Biochemist: The nanobody covers a patch of small ribosomal subunit protein uS10 made of a helix, a nearby strand and the loop between them. Here are the sequences, each numbered sequentially rather than by an antibody scheme.

Target: MSDNQRIRIRLKAFDHRLIDRSTREIVETARRTGAIIRGPILLPTKIERYTVLISPNIDKDARDQYEIRTHKRLVDISEPTDKTVDALMKLDLAAGVDVQIELLNKKSGA

Starting nanobody: QVQLVESGGALVQPGGSLRLSCAASGFTLGGYITRWYRQAPGKEREWVAGMIFSSTLTSYEDSVKGRFTISRDDARNTVYLQMNSLKPEDTAVYYCNVLPSPKYWGQGTQVTVSS

Predicted structure:
Amino acid sequence: MSDNQRIRIRLKAFDHRLIDRSTREIVETARRTGAIIRGPILLPTKIERYTVLISPNIDKDARDQYEIRTHKRLVDISEPTDKTVDALMKLDLAAGVDVQIELLNKKSGA
Amino acid sequence: QVQLVESGGALVQPGGSLRLSCAASGFTLGGYITRWYRQAPGKEREWVAGMIFSSTLTSYEDSVKGRFTISRDDARNTVYLQMNSLKPEDTAVYYCNVLPSPKYWGQGTQVTVSS
Repeated sequence: MSDNQRIRIRLKAFDHRLIDRSTREIVETARRTGAIIRGPILLPTKIERYTVLISPNIDKDARDQYEIRTHKRLVDISEPTDKTVDALMKLDLAAGVDVQIELLNKKSGA
Repeated sequence: QVQLVESGGALVQPGGSLRLSCAASGFTLGGYITRWYRQAPGKEREWVAGMIFSSTLTSYEDSVKGRFTISRDDARNTVYLQMNSLKPEDTAVYYCNVLPSPKYWGQGTQVTVSS
């Protein structure tokens, strides 16, 4: 792993408990390999709201508001080692967490 | 619809070579950790190899190091597993997946190494 590279990990999930558990596992895994961790950063939650009519004849004033919350986290790994990459490859995280990884060619500690 | 489709499995003799393909549709592989697993009859599915982006960020299970090479073609949105010096114990159904370990497994592709 090049000394001038950073790994940026973006997590998304509908369940805040799953994303926090997965984020913690990533951070602990990276720390065990000697990498320097920045974050986790809690990014703003995306909220999408939908209004659904229950029935036209049952309750005209009733609405069923339905919302989808997307929780987001950001973790930067500065100075990742070859062991860091190997450990990340073997992670088994809970289903329902979207993990995307970006390799940055910027200096560590930015 | 998000889909991963494995192909390239065949019957080969010990010492032979195969190249497996994993084509992704419905999403772009470029931001994900892409991995190969295999499952022999009566055994649990095991991790074989993984990559982040290009081949410079790869990792392999110890028993396949030096024999298997994972790579990708971003233009074709496809991940490859080049398998050389194949042994009978490599006989398995091979699956690709994307981190996290999702409940979505394709049908896989059968690799059989036998005389």

Structural biologist: That patch runs from about V85 to L103 of the target and mixes hydrophobic side chains with charged ones. All the structures and changes in binding here are predictions, not measurements. Each design alters the parent sequence, meaning the best nanobody up to that point, and is compared with it.

Biochemist: What is your verdict on Y32V, R35N and G50I together: a help, a hindrance or neither?

Structural biologist: A large predicted hindrance. In the parent sequence, CDR1's Y32 hydrogen-bonds to target D98 and Q100, R35 bonds to the backbone of target L91, and CDR2's G50 grazes target M89. The variant has no reliable placement. Valine cannot replace tyrosine's hydrogen bonds and asparagine lacks arginine's reach, but any of the three could be responsible.

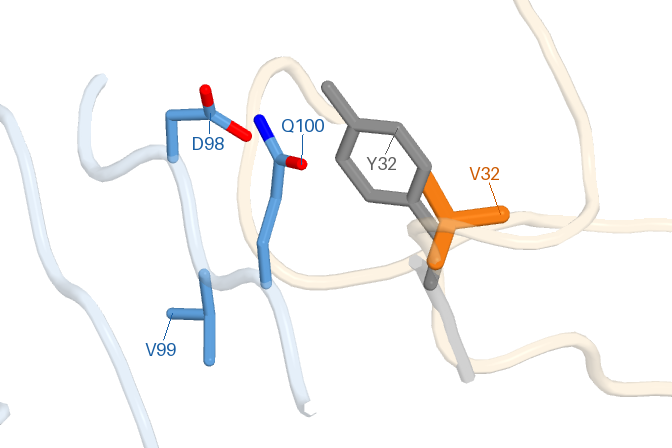
Y32V, overlaid on the parent's pose near target D98, V99 and Q100, with the old side chain gray, the new one orange and target residues blue. The close-ups each come from a single predicted structure, whose polar contacts are dashed; the text goes by what most predictions agree on, which may be fewer bonds.

Biochemist: What is the expected outcome of S59A with S101D?

Structural biologist: Likely comparable to the parent sequence, which stays. In CDR2, alanine gives up serine's hydrogen bond to target D86 but still rests against D86 and M89, so that bond looks dispensable. At CDR3 position 101, neither serine nor aspartate makes lasting contact.

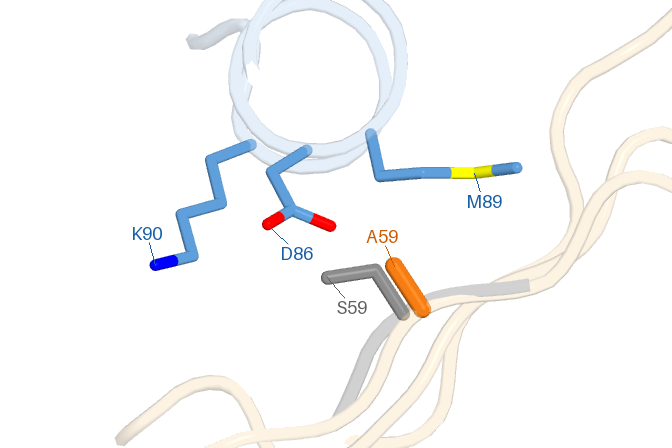
S59A beside target D86, M89 and K90.

Biochemist: I'm thinking about P100G and S101P in CDR3. Worth it?

Structural biologist: Probably, yes; a gain in binding is predicted. The binder's P100 lay against target V97 and V99, whereas glycine only brushes V97. The new P101, however, meets target G96, V97 and D98, where serine had no stable contact. Moving the proline may let CDR3 follow this stretch more closely. Both substitutions enter the parent sequence.

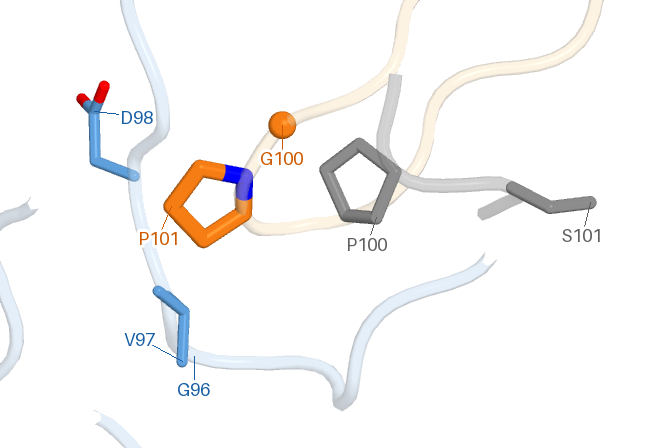
P100G and S101P near target G96, V97 and D98, with the old binder overlaid on the new pose.

Biochemist: Is a design with G50Y, S54K and S59N a stronger binder?

Structural biologist: No, it is predicted to be far weaker, and its position on the target is uncertain. In CDR2, G50 and S54 only skimmed target M89 and I101 respectively, while S59 bonded to target D86. All three replacements are larger, so crowding is plausible.

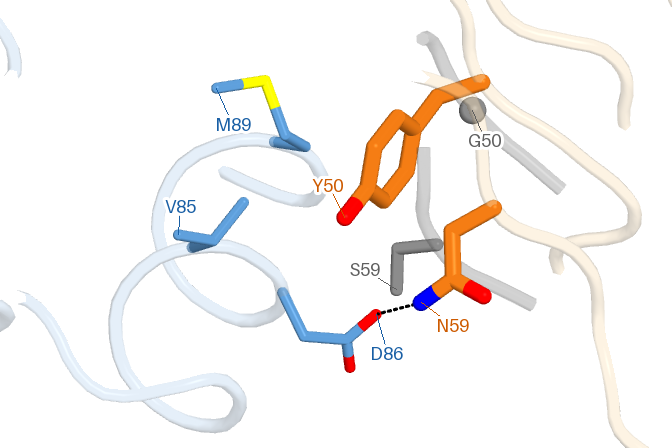
G50Y and S59N with target V85, D86 and M89.

Biochemist: Do M51I, I52Y and L99M improve complementarity?

Structural biologist: No, predicted binding worsens greatly. Tyrosine at CDR2 position 52 keeps isoleucine's contacts with target M89 and I101 and adds V85, including a hydrogen bond to its backbone. Binder position 51 still grazes target M89, and CDR3 position 99 still meets target L91. The contacts don't explain this loss.

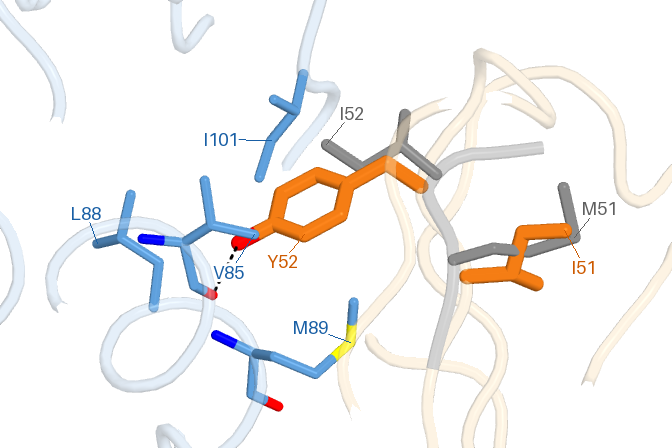
I52Y and M51I among target V85, L88, M89 and I101.

Biochemist: So if I introduce S54G, S55G and L57K, does binding go down?

Structural biologist: No, it is expected to hold about steady, so the parent sequence stays. The CDR2 glycines lose the serines' contacts with target I101 and L103. L57 nestled against target M1, I7, V85 and L103, while lysine only skims M1, D82, V85 and M89. Binder F53 picks up target I7, I101 and E102, which may compensate.

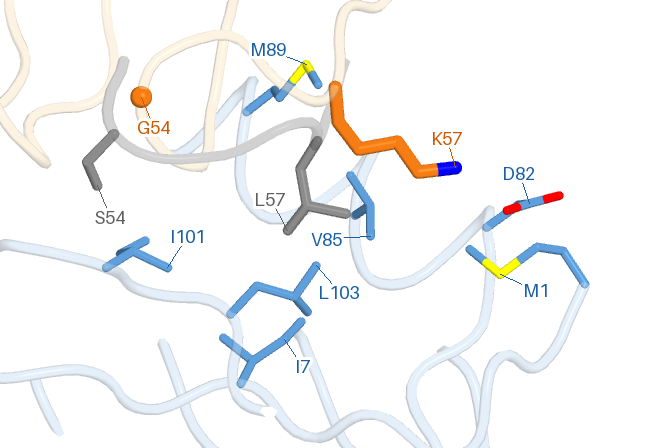
L57K and S54G with target M1, V85, I101, L103 and their neighbours.

Biochemist: Would G30R, T56G and P101R help, hinder or do neither?

Structural biologist: They help, in the prediction. Arginine at binder position 101 trades proline's contacts with target G96, V97 and D98 for a salt bridge to D98. CDR1 position 30 stays clear of the target, CDR2 position 56 loses a faint touch on target L103, and binder I52 leaves target M89. The charge pair is the likeliest cause, though it isn't tested alone. All three are carried forward.

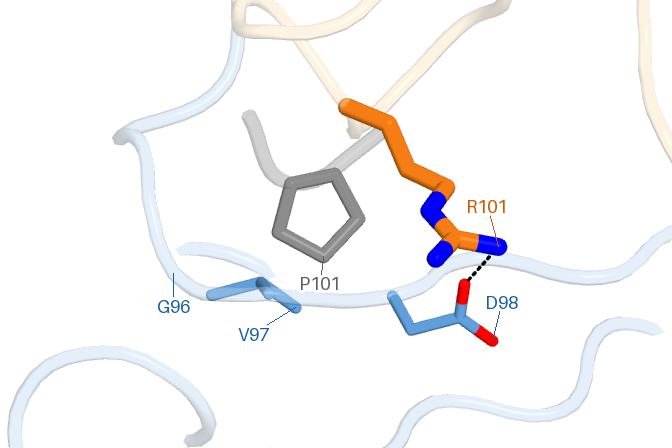
P101R beside target G96, V97 and D98.

Biochemist: What should I expect from I33R with G50S?

Structural biologist: Binding is likely to be severely impaired, and no dependable complex emerges. CDR1's I33 sat against target M89 and I101, hydrophobic partners that would poorly accommodate a charged arginine. Serine also adds a side chain where G50 grazed target M89, so the blame may be shared.

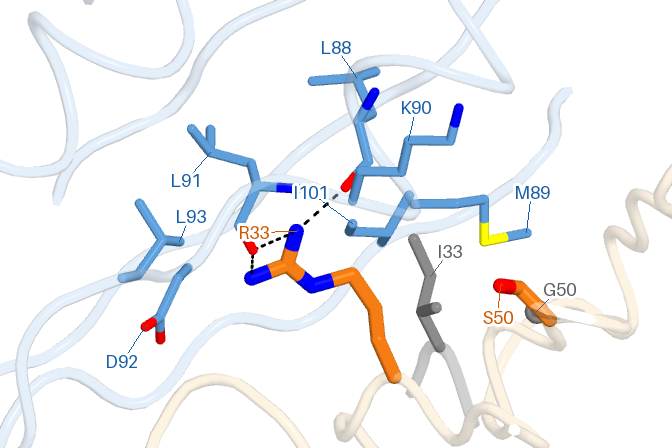
I33R and G50S near target M89, I101 and surrounding residues.

Biochemist: Are Y32V, S55A and T58Y worth making?

Structural biologist: Probably not; predicted binding falls a long way. Valine loses Y32's hydrogen bonds to target D98 and Q100 and only brushes V99 and Q100. In CDR2, position 55 still meets target L103, position 58 still skims target M89, and I52 regains M89. Losing the tyrosine is the most plausible cause, consistent with the earlier design containing Y32V.

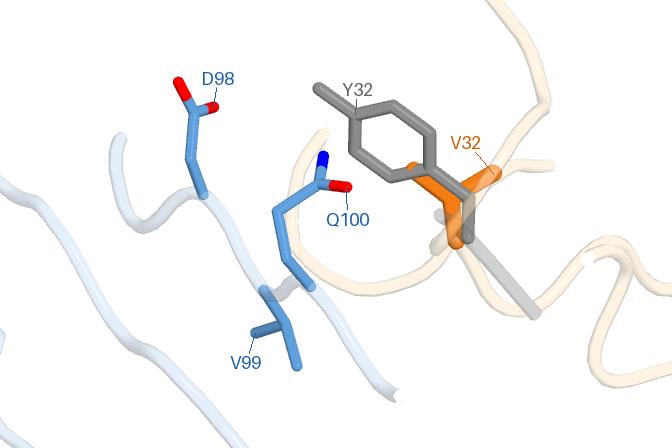
Y32V against target D98, V99 and Q100.

Biochemist: Does combining I33E, L57Y and R101Q give a stronger binder?

Structural biologist: No, a much weaker one is predicted. Glutamate at 33 keeps target M89 but loses target I101, and glutamine at 101 gives up the salt bridge to target D98. Tyrosine at 57 exchanges target M1 for M89 and L103, retaining V85. Binder R35 gains contacts with target L88 through K90, but binder L99 leaves target L91. A charge in a hydrophobic spot and a broken ion pair could both be costly.

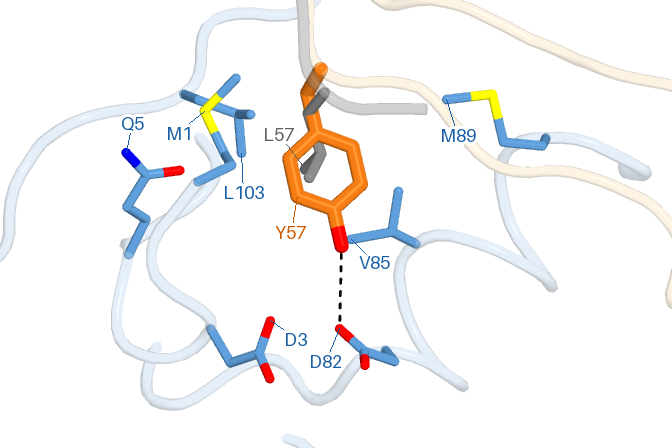
L57Y near target M1, V85, M89 and L103.

Biochemist: Is the fit improved by S55T, L99I and G100L?

Structural biologist: No, modelled binding gets far worse. Binder L99 sat snugly against target L91 and L93, whereas isoleucine makes only glancing contacts. Leucine at 100, like glycine, just skims target V97 and D98, and position 55 keeps target L103. Binder S54 gains a hydrogen bond to the backbone of target I101, but binder R101 loses its salt bridge. Branching at 99 or bulk at 100 may displace CDR3.

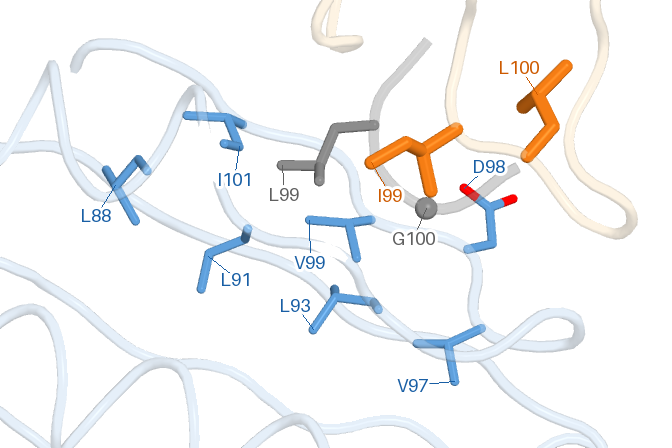
L99I and G100L with target L91, L93, V97 and D98.

Biochemist: If I put in I33L, G50D and L99V, does binding drop?

Structural biologist: Yes, steeply in the prediction, with no trustworthy pose. Binder I33 met target M89 and I101, G50 grazed M89, and L99 reached target L91 and L93. Aspartate could put a charge beside the methionine, and valine may fall short of the leucines. Neither idea implicates I33L, whose own effect is unknown.

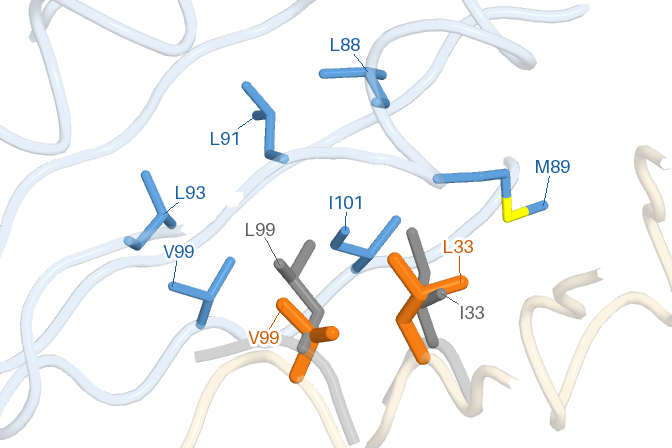
L99V and I33L, overlaid on the parent's pose near target M89, L91, L93 and I101.

Biochemist: And your verdict on I52P with S59G?

Structural biologist: A major hindrance is predicted, and the binding mode is unresolved. Binder I52 leaned on target I101, and S59 met target D86 and M89. Alanine was tolerated at 59, so the lost hydrogen bond seems an insufficient explanation. Proline may distort CDR2, or glycine may loosen it.

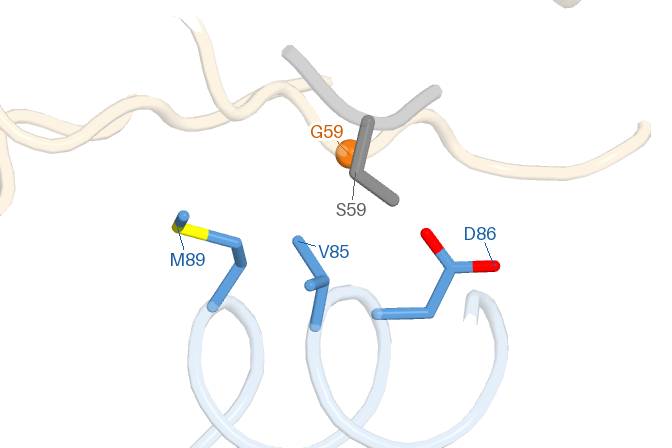
S59G near target V85, D86 and M89.

Biochemist: How are R35M, L57S and L99S expected to compare with the parent sequence?

Structural biologist: Likely far worse, with no convincing placement. Methionine cannot make R35's hydrogen bonds to the backbone of target M89 and L91. The serines remove leucines that covered target M1 and V85 from position 57, and target L91 and L93 from position 99. Any of these losses could matter.

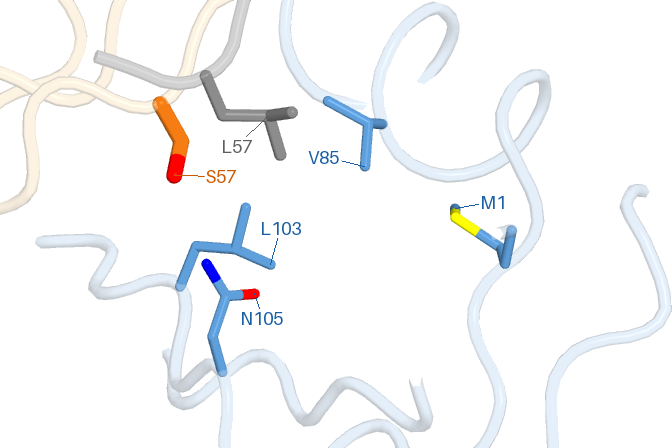
L57S beside target M1, V85, L103 and N105.

Biochemist: I'm considering G31N, I33L and P102G. Worthwhile?

Structural biologist: Probably, yes; binding is predicted to rise. In CDR1, asparagine keeps glycine's backbone hydrogen bond to target I101 and adds contact with target Q100, while leucine retains isoleucine's partners, target M89 and I101. In CDR3, glycine gives up proline's contact with target A95, and elsewhere binder I52 gains target E102. A closer fit along the strand may explain it, though no one substitution can be credited. All three join the parent sequence.

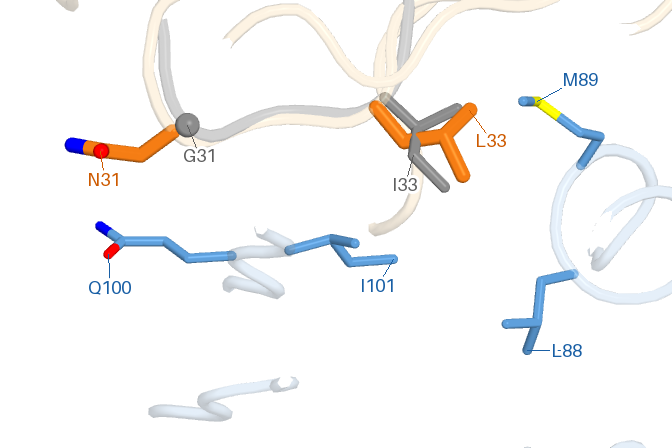
I33L and G31N with target L88, M89, Q100 and I101.

Biochemist: Is the I52V, L57V and T58S design stronger?

Structural biologist: No, it is predicted to be weaker. Position 52 shifts from target I101 and E102 to L103, and position 57 keeps target L103 but loses M1 and V85. Position 58 still grazes target M89, and binder L33 gains target L88. The shorter valines seem to cover less of the surface.

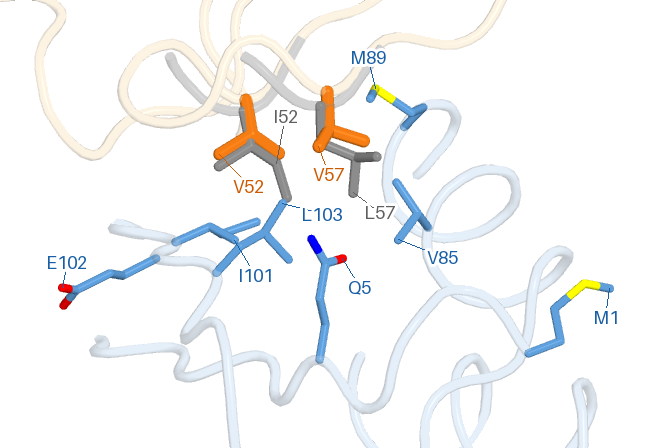
L57V and I52V near target M1, V85, I101, E102 and L103.

Biochemist: Do G50M, T58L and R101Y make a better match to the surface?

Structural biologist: No, computed binding is much worse, and the pose is unreliable. Tyrosine cannot replace R101's salt bridge to target D98. Binder G50 and T58 both lightly touched target M89, and larger side chains there may simply lack room.

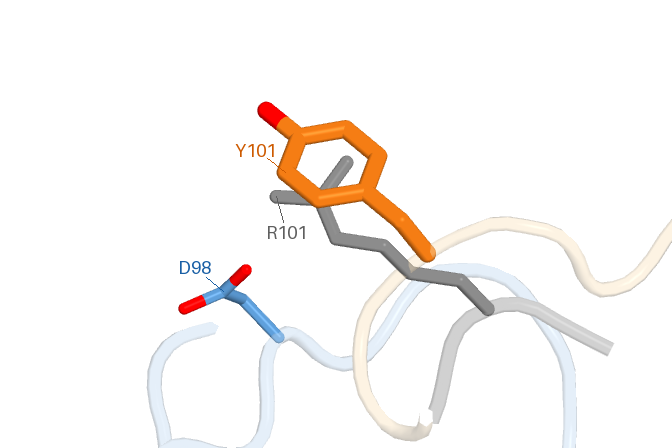
R101Y, overlaid on the parent's pose beside target D98.

Biochemist: With R35E, S59A and L99Q, does binding go down?

Structural biologist: Yes, a sharp drop is predicted, without a credible complex. Glutamate cannot donate R35's hydrogen bonds to the backbone of target M89 and L91, and glutamine puts a polar group where L99 met target L91 and L93. Alanine removes the bond to target D86, but its earlier tolerance makes it the lesser suspect.

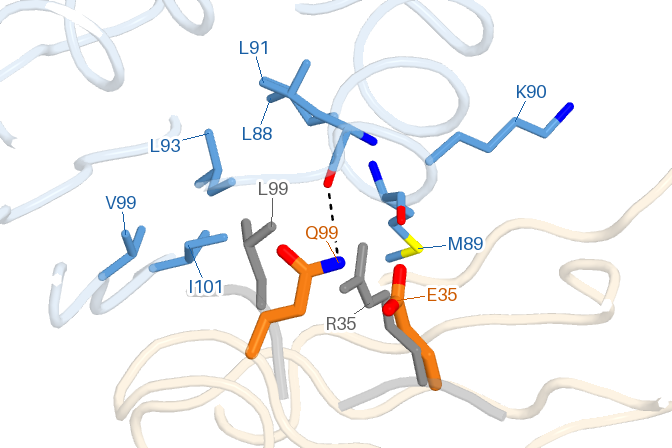
L99Q and R35E near target M89, L91 and L93.

Biochemist: Help, hindrance or neither for G50E with T58E?

Structural biologist: A large predicted hindrance, with no clear docking position. Both original residues skimmed target M89. Glutamates bring bulk and charge to that hydrophobic side chain, and might also be repelled by target D86.

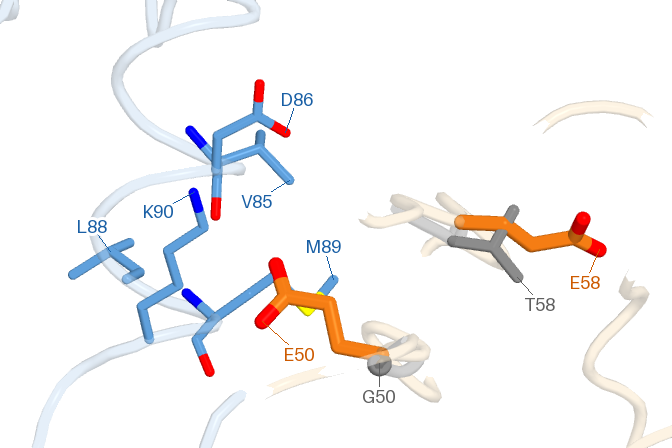
G50E and T58E, overlaid on the parent's pose near target D86, M89 and K90.

Biochemist: Which design is best overall?

Structural biologist: The one carrying G30R, G31N, I33L, T56G, P100G, S101R and P102G relative to the start. It is predicted to bind far better than the starting nanobody, and its interface is modelled with confidence.

Final nanobody: QVQLVESGGALVQPGGSLRLSCAASGFTLRNYLTRWYRQAPGKEREWVAGMIFSSGLTSYEDSVKGRFTISRDDARNTVYLQMNSLKPEDTAVYYCNVLGRGKYWGQGTQVTVSS

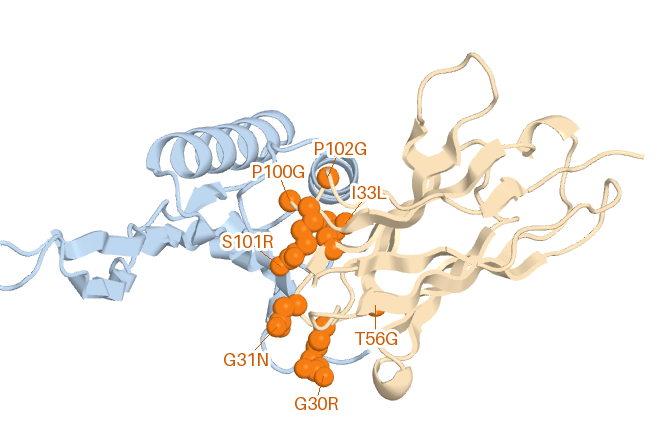
The whole final complex, with the target pale blue, the binder pale orange and side chains that differ from the start as orange spheres.

Biochemist: So what does this target want from a binder?

Structural biologist: The predictions favor a hydrophobic centre with polar anchors around it. The centre uses leucine or isoleucine at binder position 33 against target M89 and I101, isoleucine at 52 beside target I101, and leucine at 99 against target L91 and L93. Framework W47 covers target M89 and K90, and binder L57 reaches target M1, V85 and L103.

The favored anchors are binder N31, pairing its backbone with target I101; Y32, bonding to target D98 and Q100; R35, bonding to the backbone of target M89 and L91; and R101, forming a salt bridge with target D98. Binder positions 54, 55, 57 and 59 tolerate some change.

The predictions argue against charge at 33, shortening 52 and 57 together, and replacing Y32, R35 or L99. They also favor keeping G50, since every design with a side chain there loses its pose. Substitutions always come in groups, so these preferences for individual positions remain inferences.